Editing an antibody against a bacterial nucleotidyltransferase

The target is a bacterial nucleotidyltransferase, possibly just one domain of it. The binder is an antibody Fv, with residues numbered sequentially along each chain.

Target sequence: MATSLDRDKEAVLRALRPYLEGTGTRLFLFGSFARGEGRQASDLDLALLSPVPLKDLMPLLREALEEAPVVRRVDLVDLAEAEPAFRERVLREGVLWAEF

Starting design: VH: EVQLVESGPALVKPTQTLTLTCSFSGFSLSTGPVSVSWIRQPPGKALEWLALINIYPIIDYITYSSSLKTRLTISKDTSKSQVVLTMTNMDPVDTATYYCARTVYYGSSGGAGLDLWGRGTLVTVSS VL: QPVLTQPPSASGTPGQRVTISCSGSSSNIGSYYVSWYQQVPGTAPKLLIYGNSNRPSGVPDRFSGSKSATSASLAISGLQSEDEADYYCAAVDITDGYTPVFGGGTKLTVL

The two are predicted to dock like this:
Amino acid sequence: MATSLDRDKEAVLRALRPYLEGTGTRLFLFGSFARGEGRQASDLDLALLSPVPLKDLMPLLREALEEAPVVRRVDLVDLAEAEPAFRERVLREGVLWAEF
Amino acid sequence: EVQLVESGPALVKPTQTLTLTCSFSGFSLSTGPVSVSWIRQPPGKALEWLALINIYPIIDYITYSSSLKTRLTISKDTSKSQVVLTMTNMDPVDTATYYCARTVYYGSSGGAGLDLWGRGTLVTVSS
Amino acid sequence: QPVLTQPPSASGTPGQRVTISCSGSSSNIGSYYVSWYQQVPGTAPKLLIYGNSNRPSGVPDRFSGSKSATSASLAISGLQSEDEADYYCAAVDITDGYTPVFGGGTKLTVL
């Protein structure tokens, strides 16, 4: 049986794929769920790292996630715009969910 | 079979604008997605990436070499299956072979690669 | 100066193993995958390695790539005379406007 996190992952991927397919973008889970510390009320912390600029696409991706059947509140970060130390931590400690 | 062919002038005078066309055969830009880079190579020197256009169903992306971006414009003409590069204010140091190449994003830990290159076109900038 | 640093030359004799290094930073090799290109003199470059270590169809398995932290390496085992060419690494630098960048190239001579 799939977990609720597994169902959220599936919904997230379905929502993002129309925008990200073929871009080479990686999607990471980070934060409490990546550390195995997630709770029922925890946000779903997601990060993208892309070889193409996502700046103009990010609002569309966030809108698609808000409309997706994901139980948890989703936070979506563009790692290319993030502080280098944070990006390095996500690359080291994050869980790779997909490469588009 | 997909092929790319560069076309444009072989000789350009200093200060003129260079226009290069990359024509696809065996594939249509209107059926995308497709990504195209322009790369140059001065005689006996290293490859230098100039510009990239990512043509996607929802949003196109354009990226320029940071050192040359004020001189470069890349665009598409989907009706002709062409990608066009313009480079303003040409100088003798811009003498190079200019290539267009297809960029593929492989997924599954494959990254990106320039998997298909045109034969190149030599552009000489002289007085 | 190229963003990615390669030795300007390398050499070997037939049958030997040669490695070519490519040194970058956390914003390029450290953040995305590396590709490698072979350019035989007088011809366009050809994709040799993608995704750090994957070979396209038609590239012999004596070519191999690897990456560690902010550096990448191309290895050619069983060196052959037709391997005499220029070799370029490439990556994307996400802090320089998502610029694809090439290394300065390495001229490989087969003695």
């Amino acid at each position: 049986m799939a977990t609720s996190l597994d169902r959220d992952k599936e919904a997230v991927l379905r929502a993002l794929r129309p925008y990200l397919e073929g871009t080479g973008t990686r999607l990471f889970l980070f934060g409490s769920f990546a550390r195995g510390e997630g709770r029922q009320a925890s946000d779903l912390d997601l990060a993208l790292l892309s070889p193409v600029p996502l700046k103009d696409l990010m609002p569309l991706l966030r809108e698609a996630l808000e409309e997706a059947p994901v139980v948890r509140r989703v936070d979506l970060v563009d790692l290319a715009e993030a502080e280098p130390a944070f990006r390095e931590r996500v690359l080291r400690e994050g869980v790779l969910w997909a490469e588009f | 079979e997909v092929q790319l062919v560069e076309s444009g002038p072989a000789l350009v005078k200093p200060t003129q604008t260079l226009t290069l066309t990359c024509s696809f055969s065996g594939f249509s830009l209107s059926t995308g997605p497709v990504s195209v880079s322009w790369i140059r190579q001065p005689p006996g020197k290293a490859l230098e990436w100039l510009a990239l256009i990512n043509i996607y169903p929802i949003i196109d992306y354009i990226t320029y070499s940071s050192s040359l971006k004020t001189r470069l414009t890349i665009s598409k003409d989907t009706s002709k299956s062409q990608v066009v590069l313009t480079m303003t204010n040409m100088d003798p140091v811009d003498t190079a072979t200019y290539y267009c190449a297809r960029t593929v994003y492989y997924g599954s830990s494959g990254g990106a690669g320039l998997d298909l290159w045109g034969r190149g076109t030599l552009v000489t900038v002289s007085s | 100066q190229p963003v990615l640093t390669q030795p300007p030359s390398a050499s070997g004799t037939p049958g030997q193993r040669v490695t070519i290094s490519c040194s970058g930073s956390s914003s390029n090799i450290g953040s995305y995958y590396v590709s490698w290109y072979q350019q035989v003199p007088g011809t366009a470059p050809k994709l040799l390695i993608y995704g750090n270590s994957n070979r396209p169809s038609g590239v012999p398995d004596r070519f191999s790539g690897s990456k560690s932290a902010t550096s990448a390496s191309l290895a050619i085992s069983g060196l052959q005379s037709e391997d005499e060419a220029d070799y370029y690494c490439a990556a994307v630098d996400i802090t320089d406007g998502y610029t694809p960048v090439f290394g300065g190239g390495t001229k490989l001579t087969v003695l």

The site centers on two target loops, E21 to T23 and S50 to L54. Around them lie strand residues G24, R26 and E99, and helical residues including Y19, L57, A80, R87 and E88. All structures and changes in binding described here are computed, and none has been measured. Each step is compared with the parent, meaning the best design so far.

The first step is light-chain Y33F/I94V. Y33 packs against target R26 and E99 and hydrogen-bonds to E99, while I94 rests on target A80 and R87. The pair is predicted to weaken binding greatly, and the parent stays. No reliable bound structure emerges, so the lost hydroxyl and the shorter side chain cannot be judged separately.

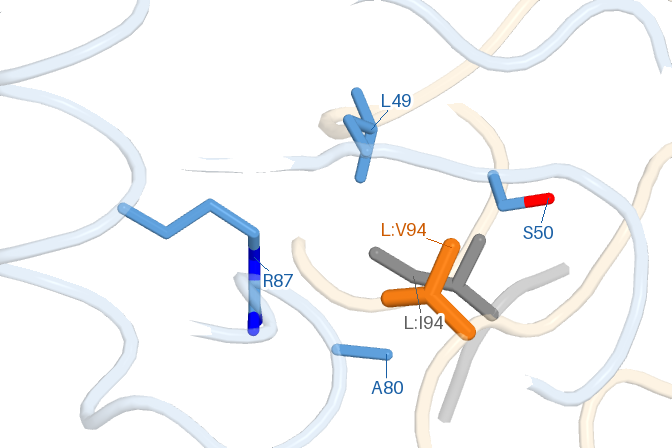
Light-chain I94V near target A80 and R87, with the old side chain gray, the new one orange and target residues blue. Dashes in these pictures mark polar contacts in a single prediction; some don't hold up in repeat predictions, and the text doesn't count them.

Light-chain I94T/Y98L alters the same isoleucine and a tyrosine that covers target V52, P53 and A80. This is computed to be highly unfavorable and is dropped. The variant's placement is uncertain, though changing both residues that touch target A80 may disturb how light-chain CDR3 sits.

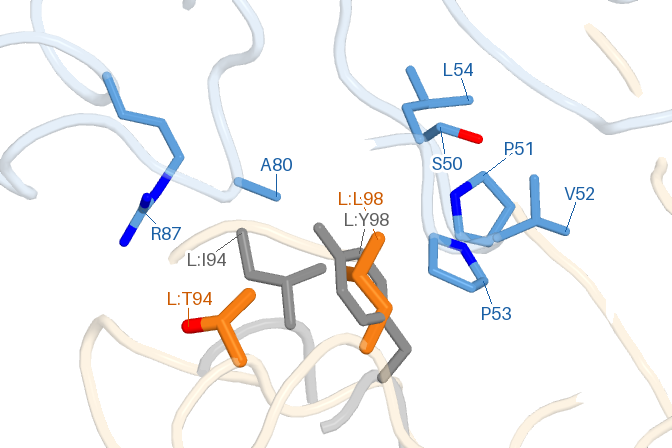
Light-chain I94T/Y98L beside target P51, V52, P53, A80 and R87.

In heavy-chain I58W/Y105S, the isoleucine starts against target Y19, and the tyrosine lies across target G22, T23, G24 and P51. Binding is predicted to weaken sharply, so neither edit is kept. There is no dependable structure to inspect. Glycines leave backbone exposed for a flat ring to cover, which serine probably cannot do, but the bulky tryptophan could also be responsible.

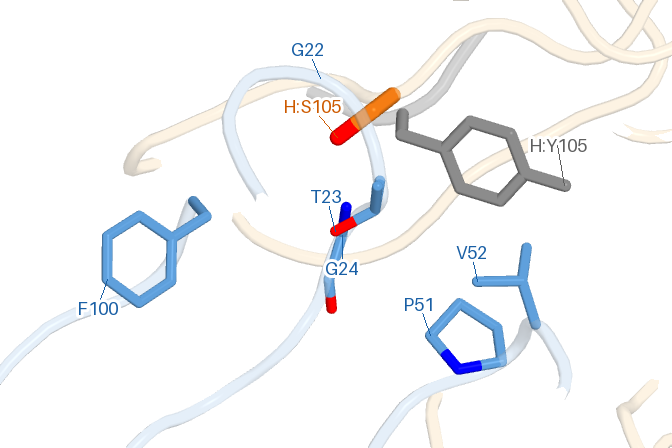
Heavy-chain Y105S with target G22, T23, G24 and P51.

Next, heavy-chain S108N joins light-chain I94Q. S108 only grazes target E99, and I94 contacts target A80 and R87. The result is computed to be very unfavorable and is discarded. With the binding geometry unresolved, one can only suggest that a polar amide is a poor substitute for isoleucine's hydrocarbon surface.

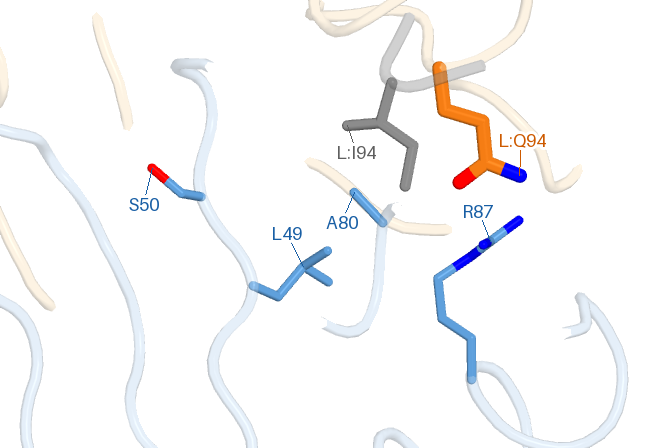
Light-chain I94Q, laid onto the parent's pose, near target A80 and R87.

Heavy-chain G110A and light-chain S26G change residues that just brush target E99 and E88, respectively. A large weakening of binding is predicted, and the parent stands. No trustworthy complex results, and such faint contacts do not explain the loss. Adding or removing glycine may change the shapes a loop can adopt.

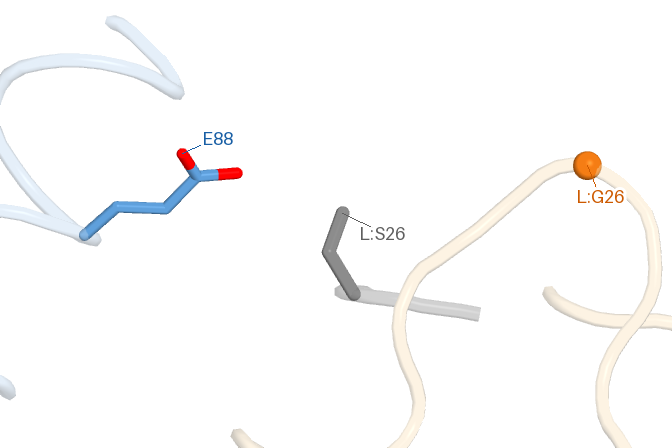
Light-chain S26G, laid onto the parent's pose, beside target E88.

Light-chain I94N/Y98G replaces the isoleucine on target A80 and R87 and the tyrosine on target V52, P53 and A80. It is computed to be strongly unfavorable and is set aside. The model cannot place it with confidence. Losing so much nonpolar surface from one loop is a plausible cause.

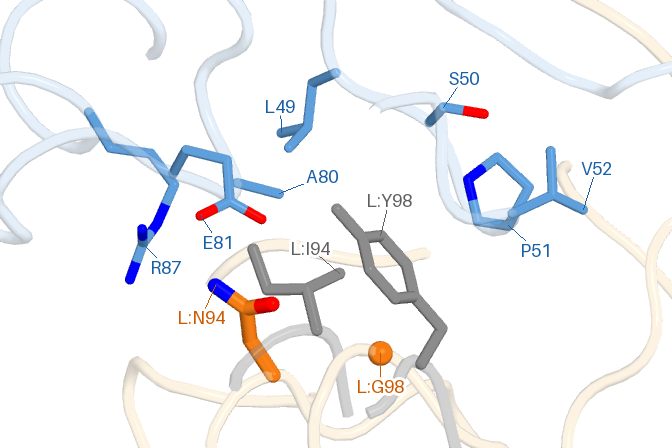
Light-chain I94N/Y98G, laid onto the parent's pose, with target P51, V52, A80 and R87.

The next step pairs heavy-chain N54T with light-chain V92F. N54 lightly touches target V52, and V92 packs against target P51. These edits are predicted to weaken binding severely and are not retained. Again no pose is reliable. Phenylalanine may crowd the proline, although the threonine's part is unknown.

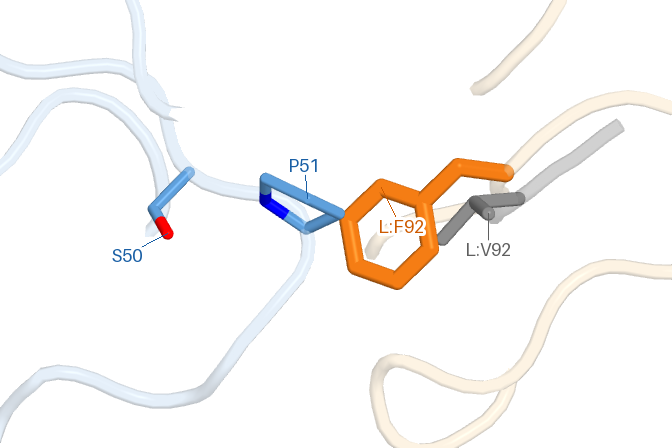
Light-chain V92F next to target S50 and P51.

Light-chain Y98V/P100R edits the tyrosine over target V52, P53 and A80, plus a proline with no lasting target contact. This is predicted to strengthen binding greatly, and it becomes the parent. V98 packs along target P51, V52 and P53, and R100 hydrogen-bonds to the P51 backbone. Heavy-chain Y61 gains a hydrogen bond to the target Y19 backbone and contact with T23. Heavy-chain T63 reaches target P53, while heavy-chain I59 leaves target L57. A compact valine may let both chains settle around the proline-rich loop, but its contribution cannot be separated from the arginine's.

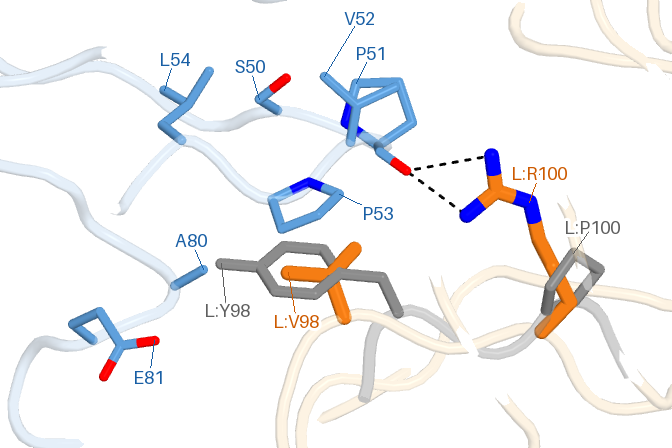
Light-chain Y98V/P100R with target S50, P51, V52, P53 and A80.

In this parent, light-chain S31 hydrogen-bonds to target R26 and R87, and light-chain Y32 packs on target L49, S50 and P51 and bonds to the S50 backbone. Light-chain S31D/Y32A is computed to be far less favorable and is left behind. It yields no credible bound structure. Aspartate might seem suited to the nearby arginines, but any benefit is apparently outweighed, perhaps by removal of the ring.

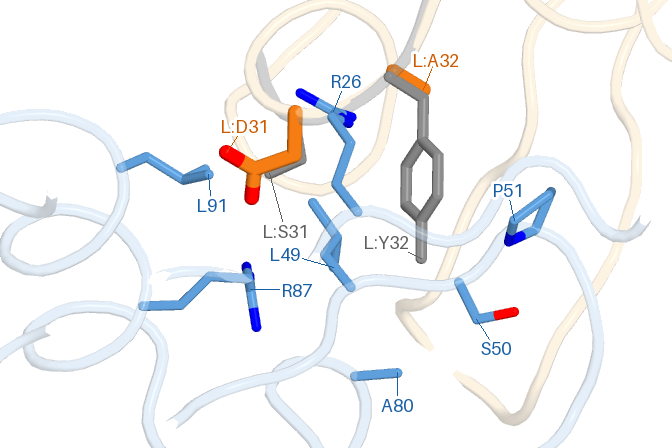
Light-chain S31D/Y32A, laid onto the parent's pose, with target R26, L49, S50, P51 and R87.

Heavy-chain Y61N/G111Y changes a tyrosine that bonds to the target Y19 backbone and packs on T23, V52 and L57, along with a glycine skimming target E99. Predicted binding is essentially unchanged, so the parent remains. N61 packs on target P53 and bonds to its backbone, while Y111 finds no steady contact. Heavy-chain N54 gains target V52, but heavy-chain Y56 and S109 lose bonds to target G22 and E99. The new contacts may roughly offset the old.

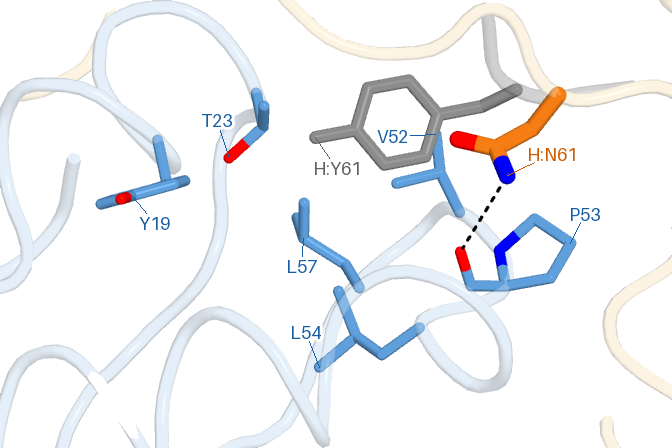
Heavy-chain Y61N among target Y19, T23, V52, P53 and L57.

Light-chain I94A/R100N shortens the residue on target A80 and R87 and the one bonded to the target P51 backbone. The step is computed to be about neutral and is not adopted. A94 still touches target A80, N100 has no stable contact, and heavy-chain T63 leaves target P53. Light-chain S27 gains a hydrogen bond to target R87, which may compensate. Neither a large residue at 94 nor the arginine's bond appears essential in this parent.

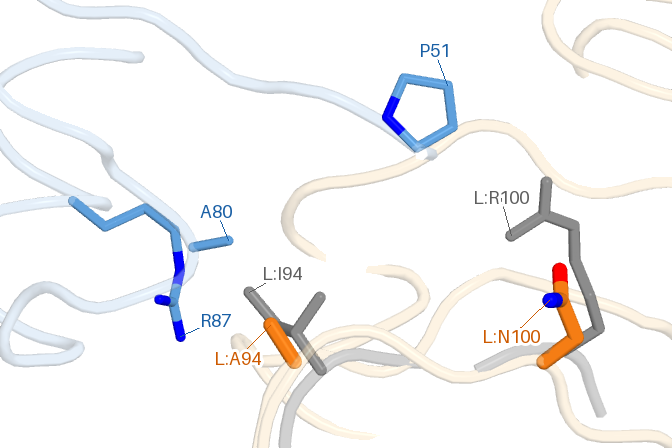
Light-chain I94A/R100N with target P51, A80 and R87.

Heavy-chain L114M comes with light-chain I94L. L114 has no regular target contact, whereas I94 still lies on target A80 and R87. Together they are predicted to strengthen binding and are carried forward. M114 also stays off the target, and L94 packs on target R87. Light-chain S27 bonds to target R87, light-chain Y32 bonds to the target G24 backbone, and heavy-chain N54 packs on target V52. Light-chain S31 loses its bonds to both target arginines, and Y32 leaves target L49. Leucine may fit the hydrocarbon stem of R87 better, though an indirect effect of methionine is possible.

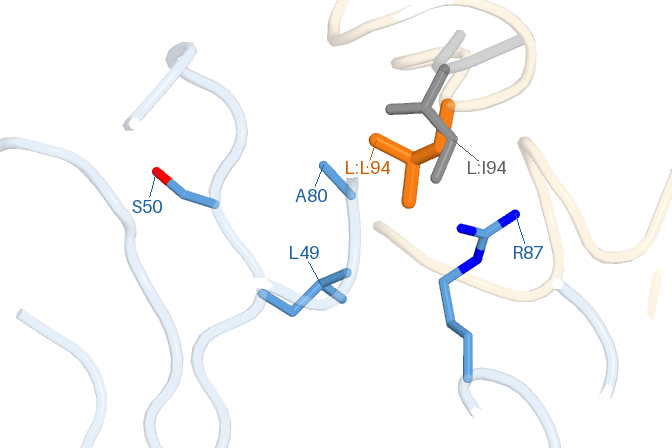
Light-chain I94L near target L49, S50, A80 and R87.

Light-chain S31H/Y32Q replaces a serine now only skirting target R26, L49, R87 and L91, and a tyrosine that bonds to the target G24 backbone and packs on R26 and P51. The pair is computed to be unfavorable, and the parent holds. H31 bonds to target R26 and E88 and packs on E88 and L91, but Q32 merely grazes target R26 and L49. Heavy-chain S109 loses a bond to target E99, and light-chain S26 releases target E88. As with alanine at 32, the missing ring may cost more than its neighbor can recover.

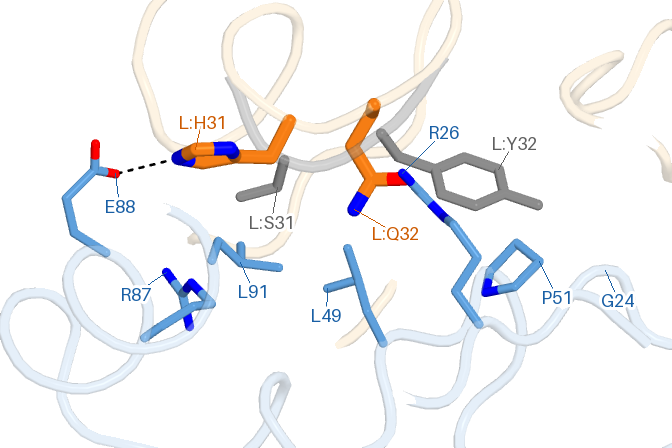
Light-chain S31H/Y32Q with target G24, R26, P51, E88 and L91.

Heavy-chain Y105L is combined with light-chain R100K. Y105 spans target T23, G24, P51 and V52, while R100 packs on target P51 and bonds to its backbone. Binding is predicted to weaken, so both edits are dropped. L105 covers only target G22 to G24, and K100 scarcely reaches target P51. Heavy-chain Y56 shifts from target G22 and T23 toward P18 and Y19. Since losing the arginine was tolerated earlier, the likelier cost is that leucine cannot bridge both target loops.

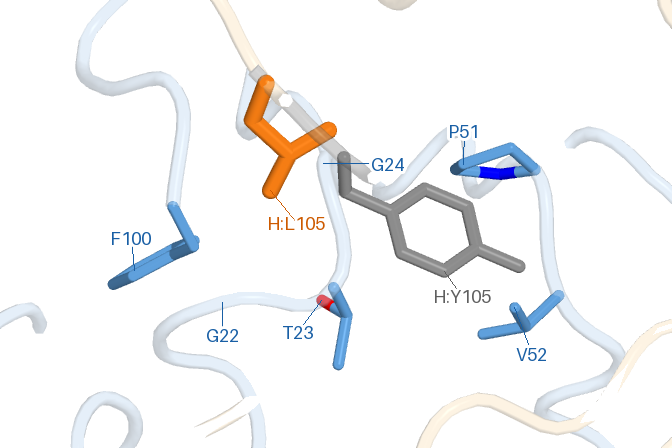
Heavy-chain Y105L with target G22, T23, G24, P51 and V52.

Heavy-chain Y56Q accompanies light-chain S31F. Y56 packs on target G22 and T23 and bonds to the G22 backbone, while S31 has only glancing contacts. This is computed to be unfavorable and is not kept. Q56 bonds to the target E21 backbone, and F31 packs on target L49 and bonds through its backbone to R26. Heavy-chain P33 and N54 take up target G22, but heavy-chain Y61, Y105 and S109 lose contacts with target P53, V52 and E99, respectively. Either reduced packing at 56 or added bulk at 31 could be responsible.

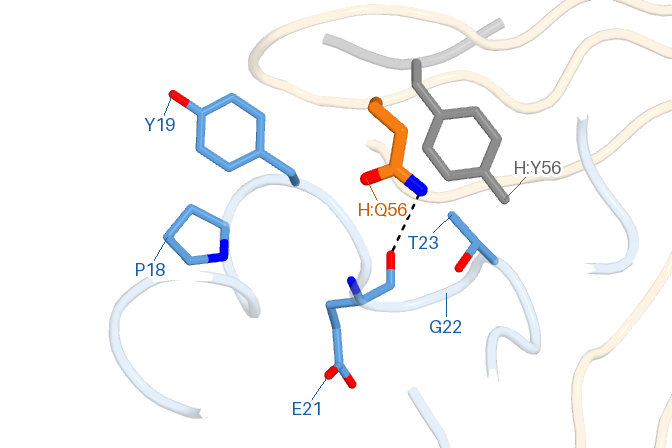
Heavy-chain Y56Q with target Y19, E21, G22 and T23.

Heavy-chain Y56I and light-chain Y33F replace the tyrosine on target G22 and T23 and the one that packs on target R26 and bonds to E99. The pair is predicted to strengthen binding and becomes the parent. I56 packs on target Y19, and F33 keeps target R26 without the E99 bond. Heavy-chain P33 and N54 again take up target G22, while heavy-chain Y61 trades target P53 for L54 and heavy-chain Y105 leaves target V52. The G22 rearrangement also occurred with glutamine, so nonpolar packing on Y19 is a better candidate for the gain, though neither edit is isolated. Y33F fared badly alongside I94V in the starting design, so its context evidently matters.

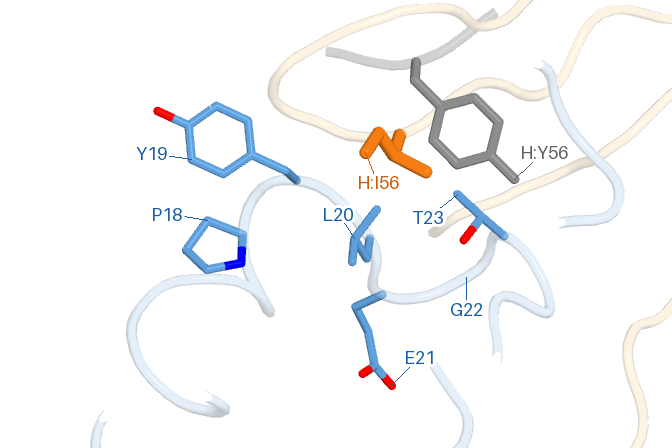
Heavy-chain Y56I with target P18, Y19, G22 and T23.

The best design overall carries heavy-chain Y56I/L114M and light-chain Y33F/I94L/Y98V/P100R. It has a confidently modelled interface and is predicted to bind far more strongly than the starting design.

Final design: VH: EVQLVESGPALVKPTQTLTLTCSFSGFSLSTGPVSVSWIRQPPGKALEWLALINIIPIIDYITYSSSLKTRLTISKDTSKSQVVLTMTNMDPVDTATYYCARTVYYGSSGGAGMDLWGRGTLVTVSS VL: QPVLTQPPSASGTPGQRVTISCSGSSSNIGSYFVSWYQQVPGTAPKLLIYGNSNRPSGVPDRFSGSKSATSASLAISGLQSEDEADYYCAAVDLTDGVTRVFGGGTKLTVL

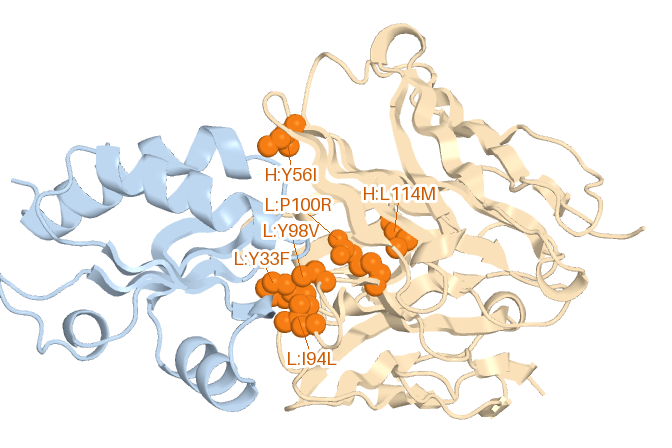
The whole final complex, with the target pale blue, the binder pale orange and side chains that differ from the start as orange spheres.

The predictions favor close nonpolar packing on target P51 to P53, supplied by valines at light-chain 92 and 98, with arginine at light-chain 100 as a compatible but apparently optional backbone partner. They favor tyrosines at heavy-chain 105 and light-chain 32, each linking the target G24 region to P51. Aliphatic side chains suit the flanks: isoleucines at heavy-chain 56 and 58 against target Y19, and leucine at light-chain 94 against target A80 and R87. Heavy-chain N54 and Y61 bond to exposed target backbone, though 61 also tolerates asparagine. At the charged rim, light-chain F33 covers target R26, while serines at heavy-chain 108 and 109 and light-chain 26, 27 and 31 provide hydrogen bonds to target R26, E99, E88 and R87.

The predictions argue against removing the rings at heavy-chain 105 or light-chain 32, enlarging light-chain 31 or 92, putting polar residues at light-chain 94, or casually swapping glycines in or out of the loops. Because every edit came with a partner, these remain inferences about individual positions.